# Fitting a nanobody to a ferredoxin family protein

An exposed tyrosine stands on a short helix of the target, a ferredoxin family protein from Eubacteriales, beside cysteine-rich loops. The binder is a nanobody directed at this patch. Nothing here was made or assayed, so every structure and outcome is a prediction.

Target sequence: MNKVDIVSKYCKGCGYCINFCPKKLLKMGNERNMKGHFFPYIEQVEKCIGCQNCVTICPEGAIEFYKEAQDNG

Starting nanobody: QVQLVESGGGLVQAGASLRLSCAASGSIADYEHPVMGWYRQAPGKQRELVAAIMIDSGRTNYADSVKGRFTISRDRAKNMVYLQMNSLKPEDTAVYYCNFLGIPYGPMYESWGQGTQVTVSS

Here is the predicted structure of the unmutated complex.
């Protein structure tokens, strides 16, 4: 299962990750981090295709991607 | 503020190649982490990303429909971005728009060119 984590303290709210998600899963949130910046959240992460565009495009390194193993089932 | 002027569009037959150019001018240096790219819009369809390039690193991003056929590149000294379009198909017919993204003191800045028509006949 793909997981996408936003490390909100690093985010400066630029919106690049939102712009480059091909599944449009990232949205700008309404919360501010300690430095006053809005930061995104991810919806419907099960639809994530694992492309890692959001990780690559983030100028602050605020987005982490994990591919968690799923049990054979 | 950044102005974008596209060129290189035209009418070609399927299988042909075209090279689009985008010249950026204005206060480009005021923006951090610039990303330039190409979007396209066919009649009755939504504008879609074709290719983007992070200007500082040269890292690229492509739509699945153009991978292996299109190549985006940049010339940082000239503030130019190019789209080499090979093996063109009729479904590539669209207006192609240059796009600039940058981070000023505040929110993300976005600018668009006026577009250049690409028509691919069968």
């Amino acid at each position: 299962m793909n997981k996408v984590d936003i490390v909100s303290k690093y985010c400066k709210g630029c919106g690049y990750c939102i712009n480059f998600c091909p599944k449009k899963l990232l949205k700008m949130g309404n919360e501010r981090n300690m430095k006053g910046h809005f930061f995104p959240y991810i919806e419907q992460v099960e639809k994530c295709i694992g492309c890692q565009n959001c990780v690559t495009i983030c100028p602050e390194g605020a987005i982490e991607f994990y591919k968690e193993a799923q049990d054979n089932g | 503020q950044v102005q974008l002027v596209e060129s290189g569009g035209g009418l070609v037959q399927a299988g042909a190649s075209l090279r689009l150019s985008c010249a950026a001018s204005g206060s480009i240096a005021d923006y951090e982490h610039p990303v330039m790219g190409w979007y396209r819009q066919a009649p009755g369809k939504q504008r879609e990303l074709v290719a983007a390039i992070m200007i500082d690193s040269g890292r690229t991003n492509y739509a699945d429909s153009v991978k292996g056929r299109f190549t985006i590149s940049r010339d940082r000294a000239k503030n130019m971005v190019y789209l080499q379009m090979n093996s063109l198909k009729p479904e590539d017919t669209a207006v192609y728009y240059c796009n600039f993204l940058g981070i000023p003191y505040g929110p993300m800045y976005e600018s668009w060119g006026q577009g250049t028509q690409v028509t691919v006949s069968s």

Numbering runs sequentially along each chain, not by an antibody scheme. The tyrosine is the target's Tyr16. Every mutation is in the binder, and each mutant is compared with the working design, the best so far, which stays unless replaced.

## H33M

What does methionine do at CDR1 position 33? Predicted affinity decreases. The original histidine rests against the target's Pro59, while its backbone hydrogen-bonds to Tyr16. The mutant cannot be placed reliably, so the cause is uncertain.

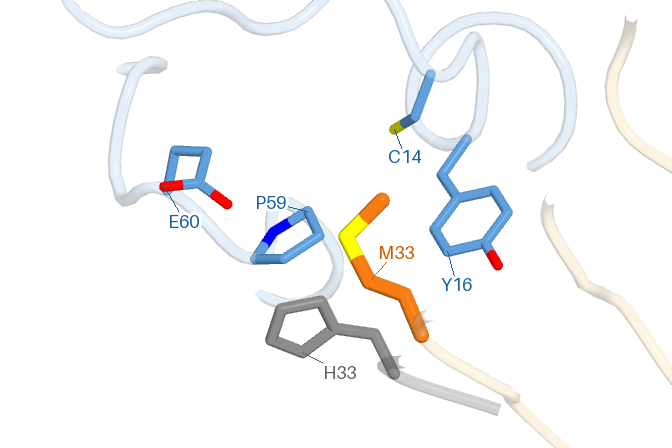
H33M near target Tyr16 and Pro59, with the old side chain gray, the new one orange and target residues blue. Here and below, any dashes link polar atoms that lie close in one sampled model; the text goes by what most predictions agree on, which may be fewer bonds.

## L101Y

Can tyrosine replace this CDR3 leucine? The mutant underperforms badly in silico. Leu101 lies against the target's Tyr16 and Phe20, with a backbone hydrogen bond to Tyr16. No trustworthy pose emerges, but a rigid ring may crowd those aromatics.

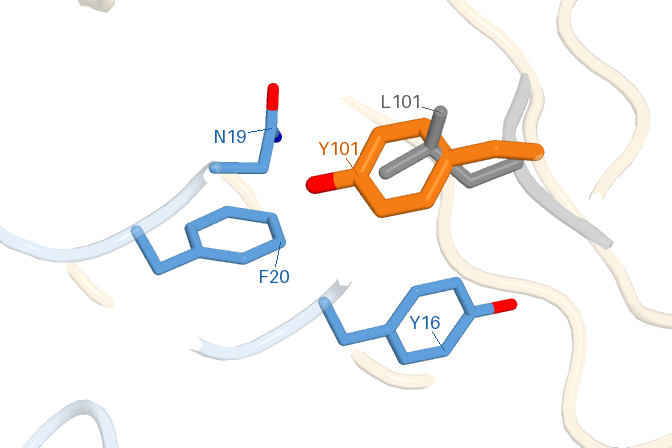
L101Y overlaid on the earlier pose, with target Tyr16, Asn19 and Phe20.

## L101Q

How does glutamine fare there? It comes out behind in the prediction, again without a dependable pose. A polar amide plausibly suits the target's two rings less than leucine's hydrocarbon does.

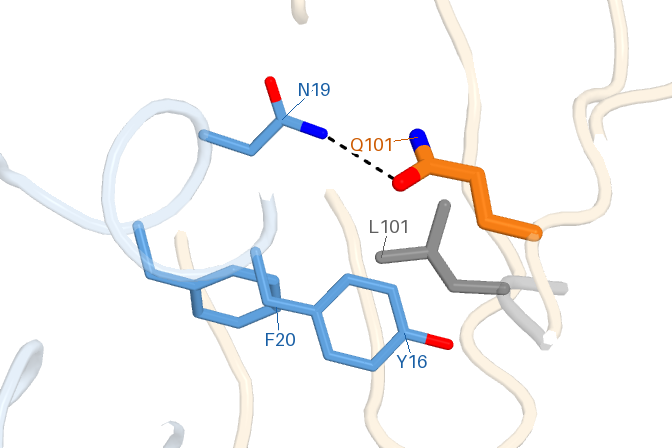
L101Q beside target Tyr16, Asn19 and Phe20.

## P34Y

What follows from trading CDR1's proline for tyrosine? Predicted affinity decreases sharply. Pro34 only grazes the target's Tyr16, and the mutant's placement is uncertain. Proline may matter by shaping the loop between the binder's contacting His33 and Val35.

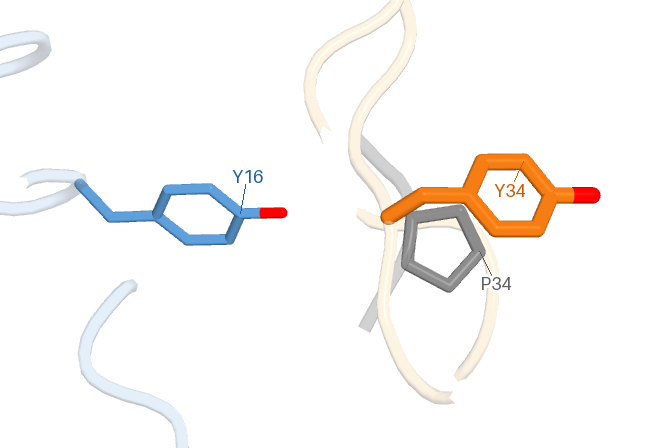
P34Y overlaid on the earlier pose, with target Tyr16.

## N61P

What does proline do at the end of CDR2? It outperforms asparagine in silico, and N61P enters the working design. Asn61 merely brushes the target's Asn53, whereas proline settles against Thr56 and Ile57, a surface that probably suits its nonpolar ring. The binder's Met54 also reaches target Pro59 and its Arg59 hydrogen-bonds to the Thr56 backbone, although its Val35 leaves Phe20.

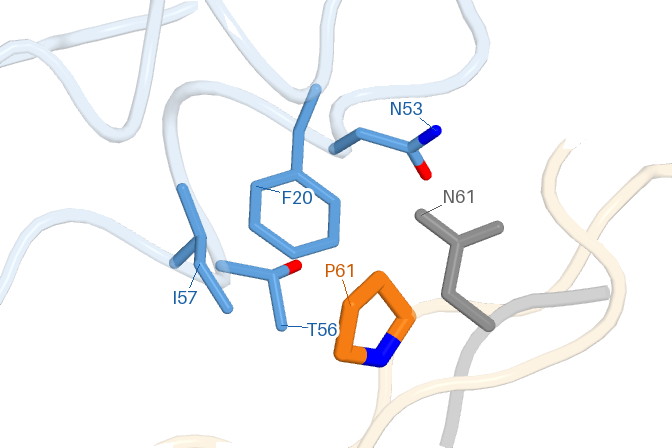
N61P with target Phe20, Asn53, Thr56 and Ile57.

## R59G

What if CDR2's arginine becomes glycine? Predicted affinity decreases. The packing and hydrogen bond with the target's Thr56 vanish, and the binder's Met54 loses target Pro59. The long side chain apparently helps secure this edge.

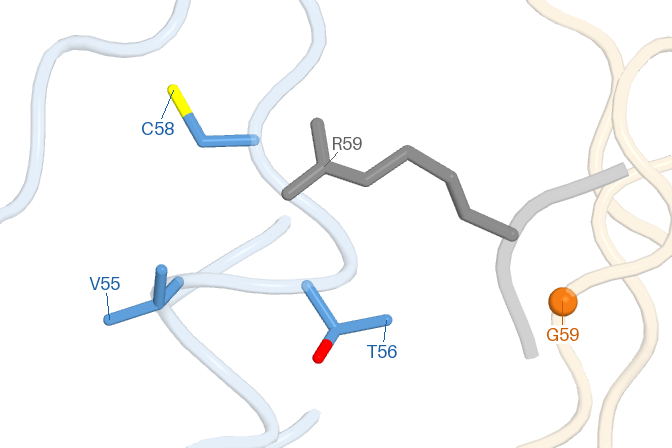
R59G near target Val55, Thr56 and Cys58.

## L101W and I103V

How do these CDR3 mutations fare together? The mutant comes out far behind in the prediction. Leu101 normally covers the target's Tyr16 and Phe20, and Ile103 its Cys14 and Tyr16. Tryptophan's bulk is a suspect, given L101Y, but there is no reliable pose and valine may contribute.

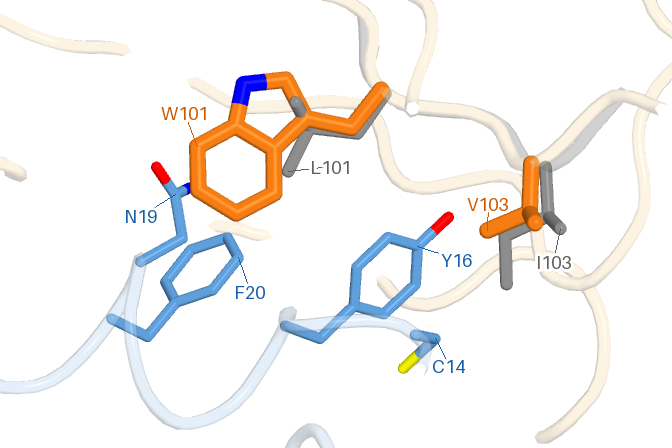
L101W and I103V overlaid on the earlier pose, with target Cys14, Tyr16, Asn19 and Phe20.

## H33R and L101M

What about arginine in CDR1 with methionine in CDR3? Predicted affinity decreases steeply. Arg33 retains histidine's contacts and forms a salt bridge with the target's Glu60, but approaches its positively charged Lys12. Met101 keeps leucine's packing and adds target Asn19. Charge repulsion or methionine's flexibility could outweigh these gains, though neither mutation is isolated.

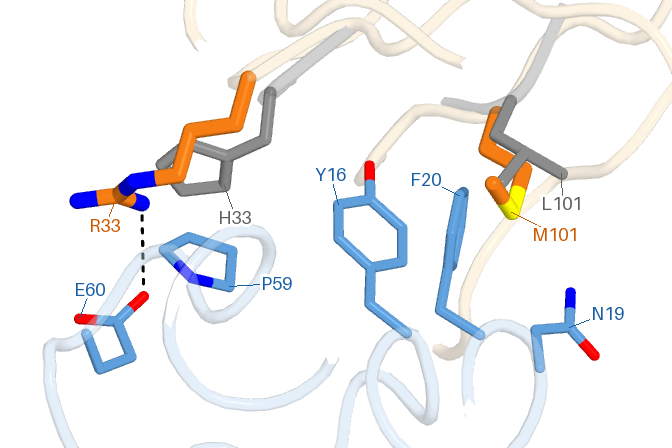
H33R and L101M with target Tyr16, Asn19, Phe20, Pro59 and Glu60.

## E32D

Does shortening this CDR1 acid matter? Predicted affinity is essentially unchanged, and the working design keeps glutamate. Both side chains carry the same charge and hardly reach the target's Tyr16.

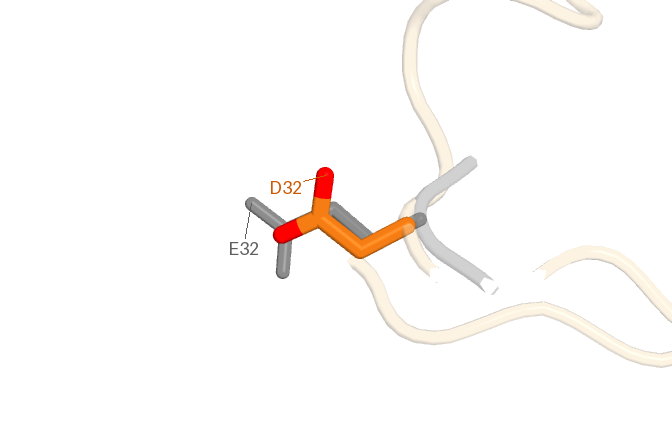
E32D, with no target residue close enough to draw.

## I103T

Can threonine stand in for CDR3's isoleucine? It underperforms in silico. Both touch the target's Cys14 and Tyr16, and the binder's Val35 even regains Phe20. The smaller, more polar threonine probably covers that hydrophobic patch less well.

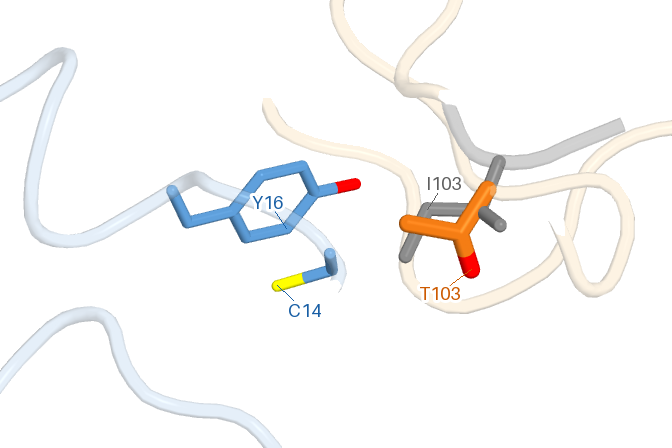
I103T against target Cys14 and Tyr16.

## M108K

What does lysine bring to CDR3 position 108? The mutant comes out behind in the prediction. Methionine lies along the target's Tyr16 and Asn19, while lysine touches Cys14 and Tyr16 and hydrogen-bonds to Asn19. Partly burying a charge may cost more than that bond returns.

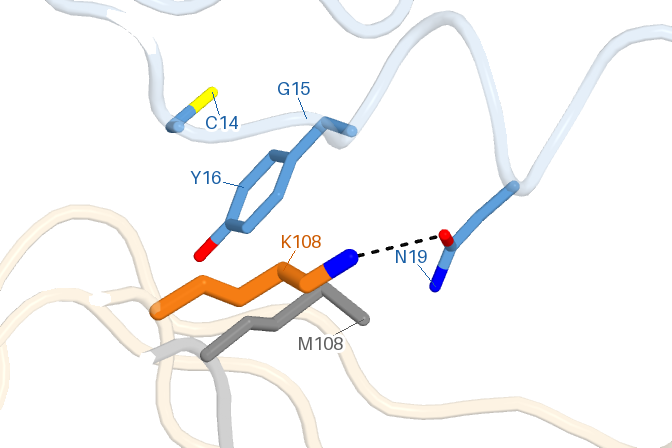
M108K with target Cys14, Gly15, Tyr16 and Asn19.

## S57V

What happens when CDR2's serine becomes valine? Predicted affinity increases, and S57V joins the working design. Neither residue touches the target consistently, so contacts do not explain the gain.

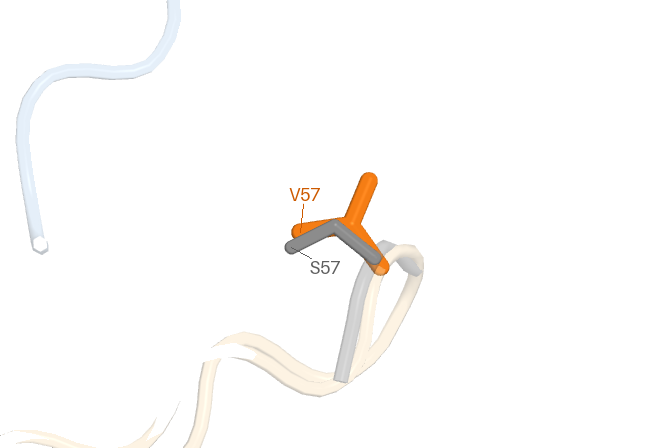
S57V, with no target residue within drawing range.

## H33F and R59K

Do phenylalanine in CDR1 and lysine in CDR2 preserve the fit? The pair underperforms by a wide margin in silico. Phe33 reproduces histidine's contacts. Lys59 still touches the target's Thr56 but loses arginine's hydrogen bond, and the binder's Met54 leaves target Pro59. Those losses echo R59G, though either mutation could be responsible.

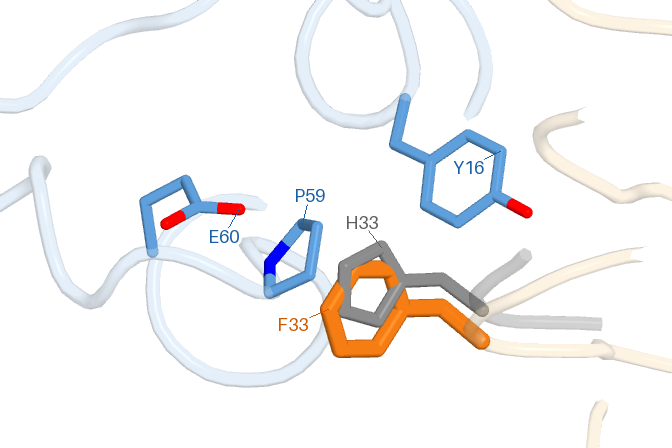
H33F with target Tyr16, Pro59 and Glu60.

## H33I

How does isoleucine compare with this histidine? Predicted affinity decreases. Ile33 keeps the existing contacts and adds packing on the target's Tyr16. The binder's Val35 also reaches Phe20, and its Glu110 hydrogen-bonds to Asn19. These additions leave the loss unexplained, although histidine's compact, polar ring may simply fit best.

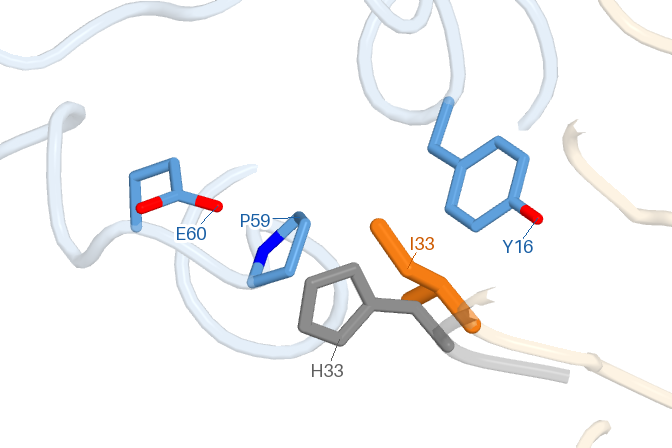
H33I with target Tyr16, Pro59 and Glu60.

## E32I and G102Q

What comes of changing CDR1's glutamate and CDR3's glycine together? The mutant falls far behind in the prediction. Ile32 loses glutamate's faint touch on the target's Tyr16, while Gln102, like glycine, only skims it.

Elsewhere, the binder's Val35, Met54 and Pro104 gain packing on target Phe20, Tyr16 and Cys14, respectively. However, its Arg59 loses the bond to Thr56 and its Met108 leaves Tyr16. Replacing glycine might distort CDR3, but the two effects cannot be separated.

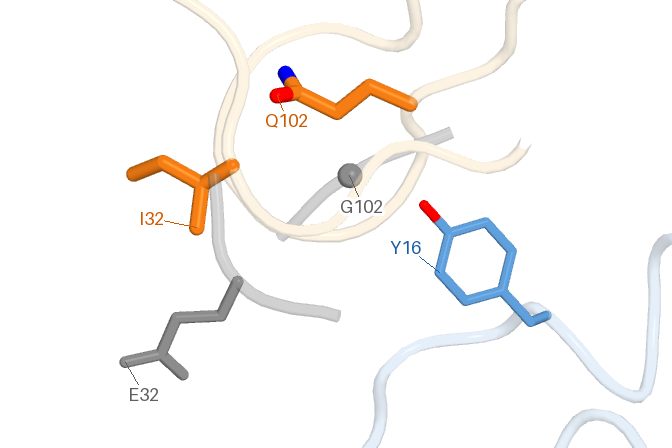
G102Q and E32I with target Tyr16.

## T60I and M108Y

How does isoleucine in CDR2 combine with tyrosine in CDR3? The mutant outperforms the working design in silico, and both mutations are carried forward. Ile60, like threonine, scarcely meets the target's Thr56. Where methionine packs only on target Tyr16, Tyr108 spans Gly15, Tyr16 and Asn19, hydrogen-bonds to Asn19, and bonds backbone to backbone with Cys14.

The binder's Tyr62 also engages target Cys51 and Asn53, and its Val35 regains Phe20, while its Met54 and Pro61 release Pro59 and Thr56, respectively. A broad, uncharged ring with a polar tip plausibly suits position 108, but the gain belongs to the pair.

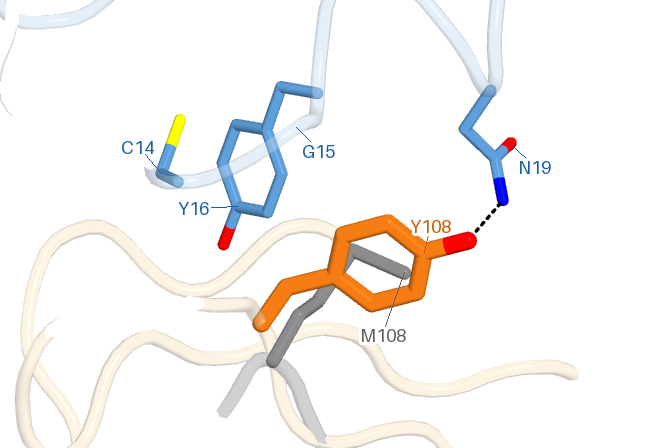
M108Y with target Cys14, Gly15, Tyr16 and Asn19.

## G106T

What does threonine do in place of this CDR3 glycine? Predicted affinity decreases greatly. Gly106 passes lightly over the target's Lys12, Gly13 and Cys14, whereas threonine presses on Gly13. The branched side chain may crowd the target or hinder the loop's turn.

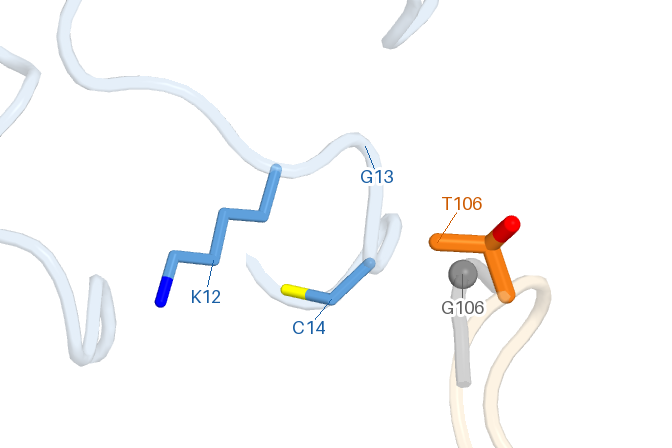
G106T beside target Lys12, Gly13 and Cys14.

## The resulting design

The best design carries S57V, T60I, N61P and M108Y. It comes out far ahead of the start in the prediction, with a confidently modelled interface.

Final sequence: QVQLVESGGGLVQAGASLRLSCAASGSIADYEHPVMGWYRQAPGKQRELVAAIMIDVGRIPYADSVKGRFTISRDRAKNMVYLQMNSLKPEDTAVYYCNFLGIPYGPYYESWGQGTQVTVSS

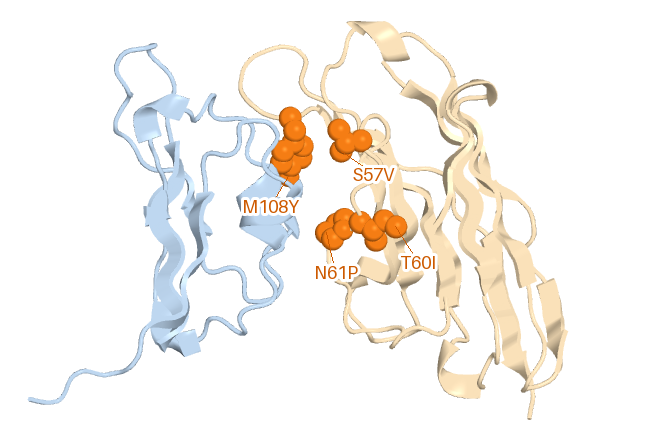
The final complex, with the target pale blue, the binder pale orange and the changed side chains as orange spheres.

## What this target wants

The predictions favor a close, largely hydrophobic enclosure of the target's Tyr16 and Phe20. The binder provides it through aliphatic Val35, Leu101 and Ile103, with Leu49 and Ala52 against Phe20 and backbone hydrogen bonds to Tyr16 from His33, Leu101 and Gly102. Its Tyr39 and Tyr108 offer uncharged hydrogen-bonding partners to the target's Asn19.

Along the target's Asn53, Thr56 and Ile57, the models favor a nonpolar proline at binder position 61 and a hydrogen-bonding arginine at 59, accompanied by Met54 and Tyr62. Valine at binder position 57 is also preferred, for reasons the contacts do not reveal.

The predictions argue against large aromatics or glutamine at 101, threonine at 103 and lysine at 108. They also favor leaving the binder's His33, Pro34, Gly106 and, less certainly, Gly102 alone. Added contacts are an unreliable guide, since several mutants gain them while predicted affinity decreases.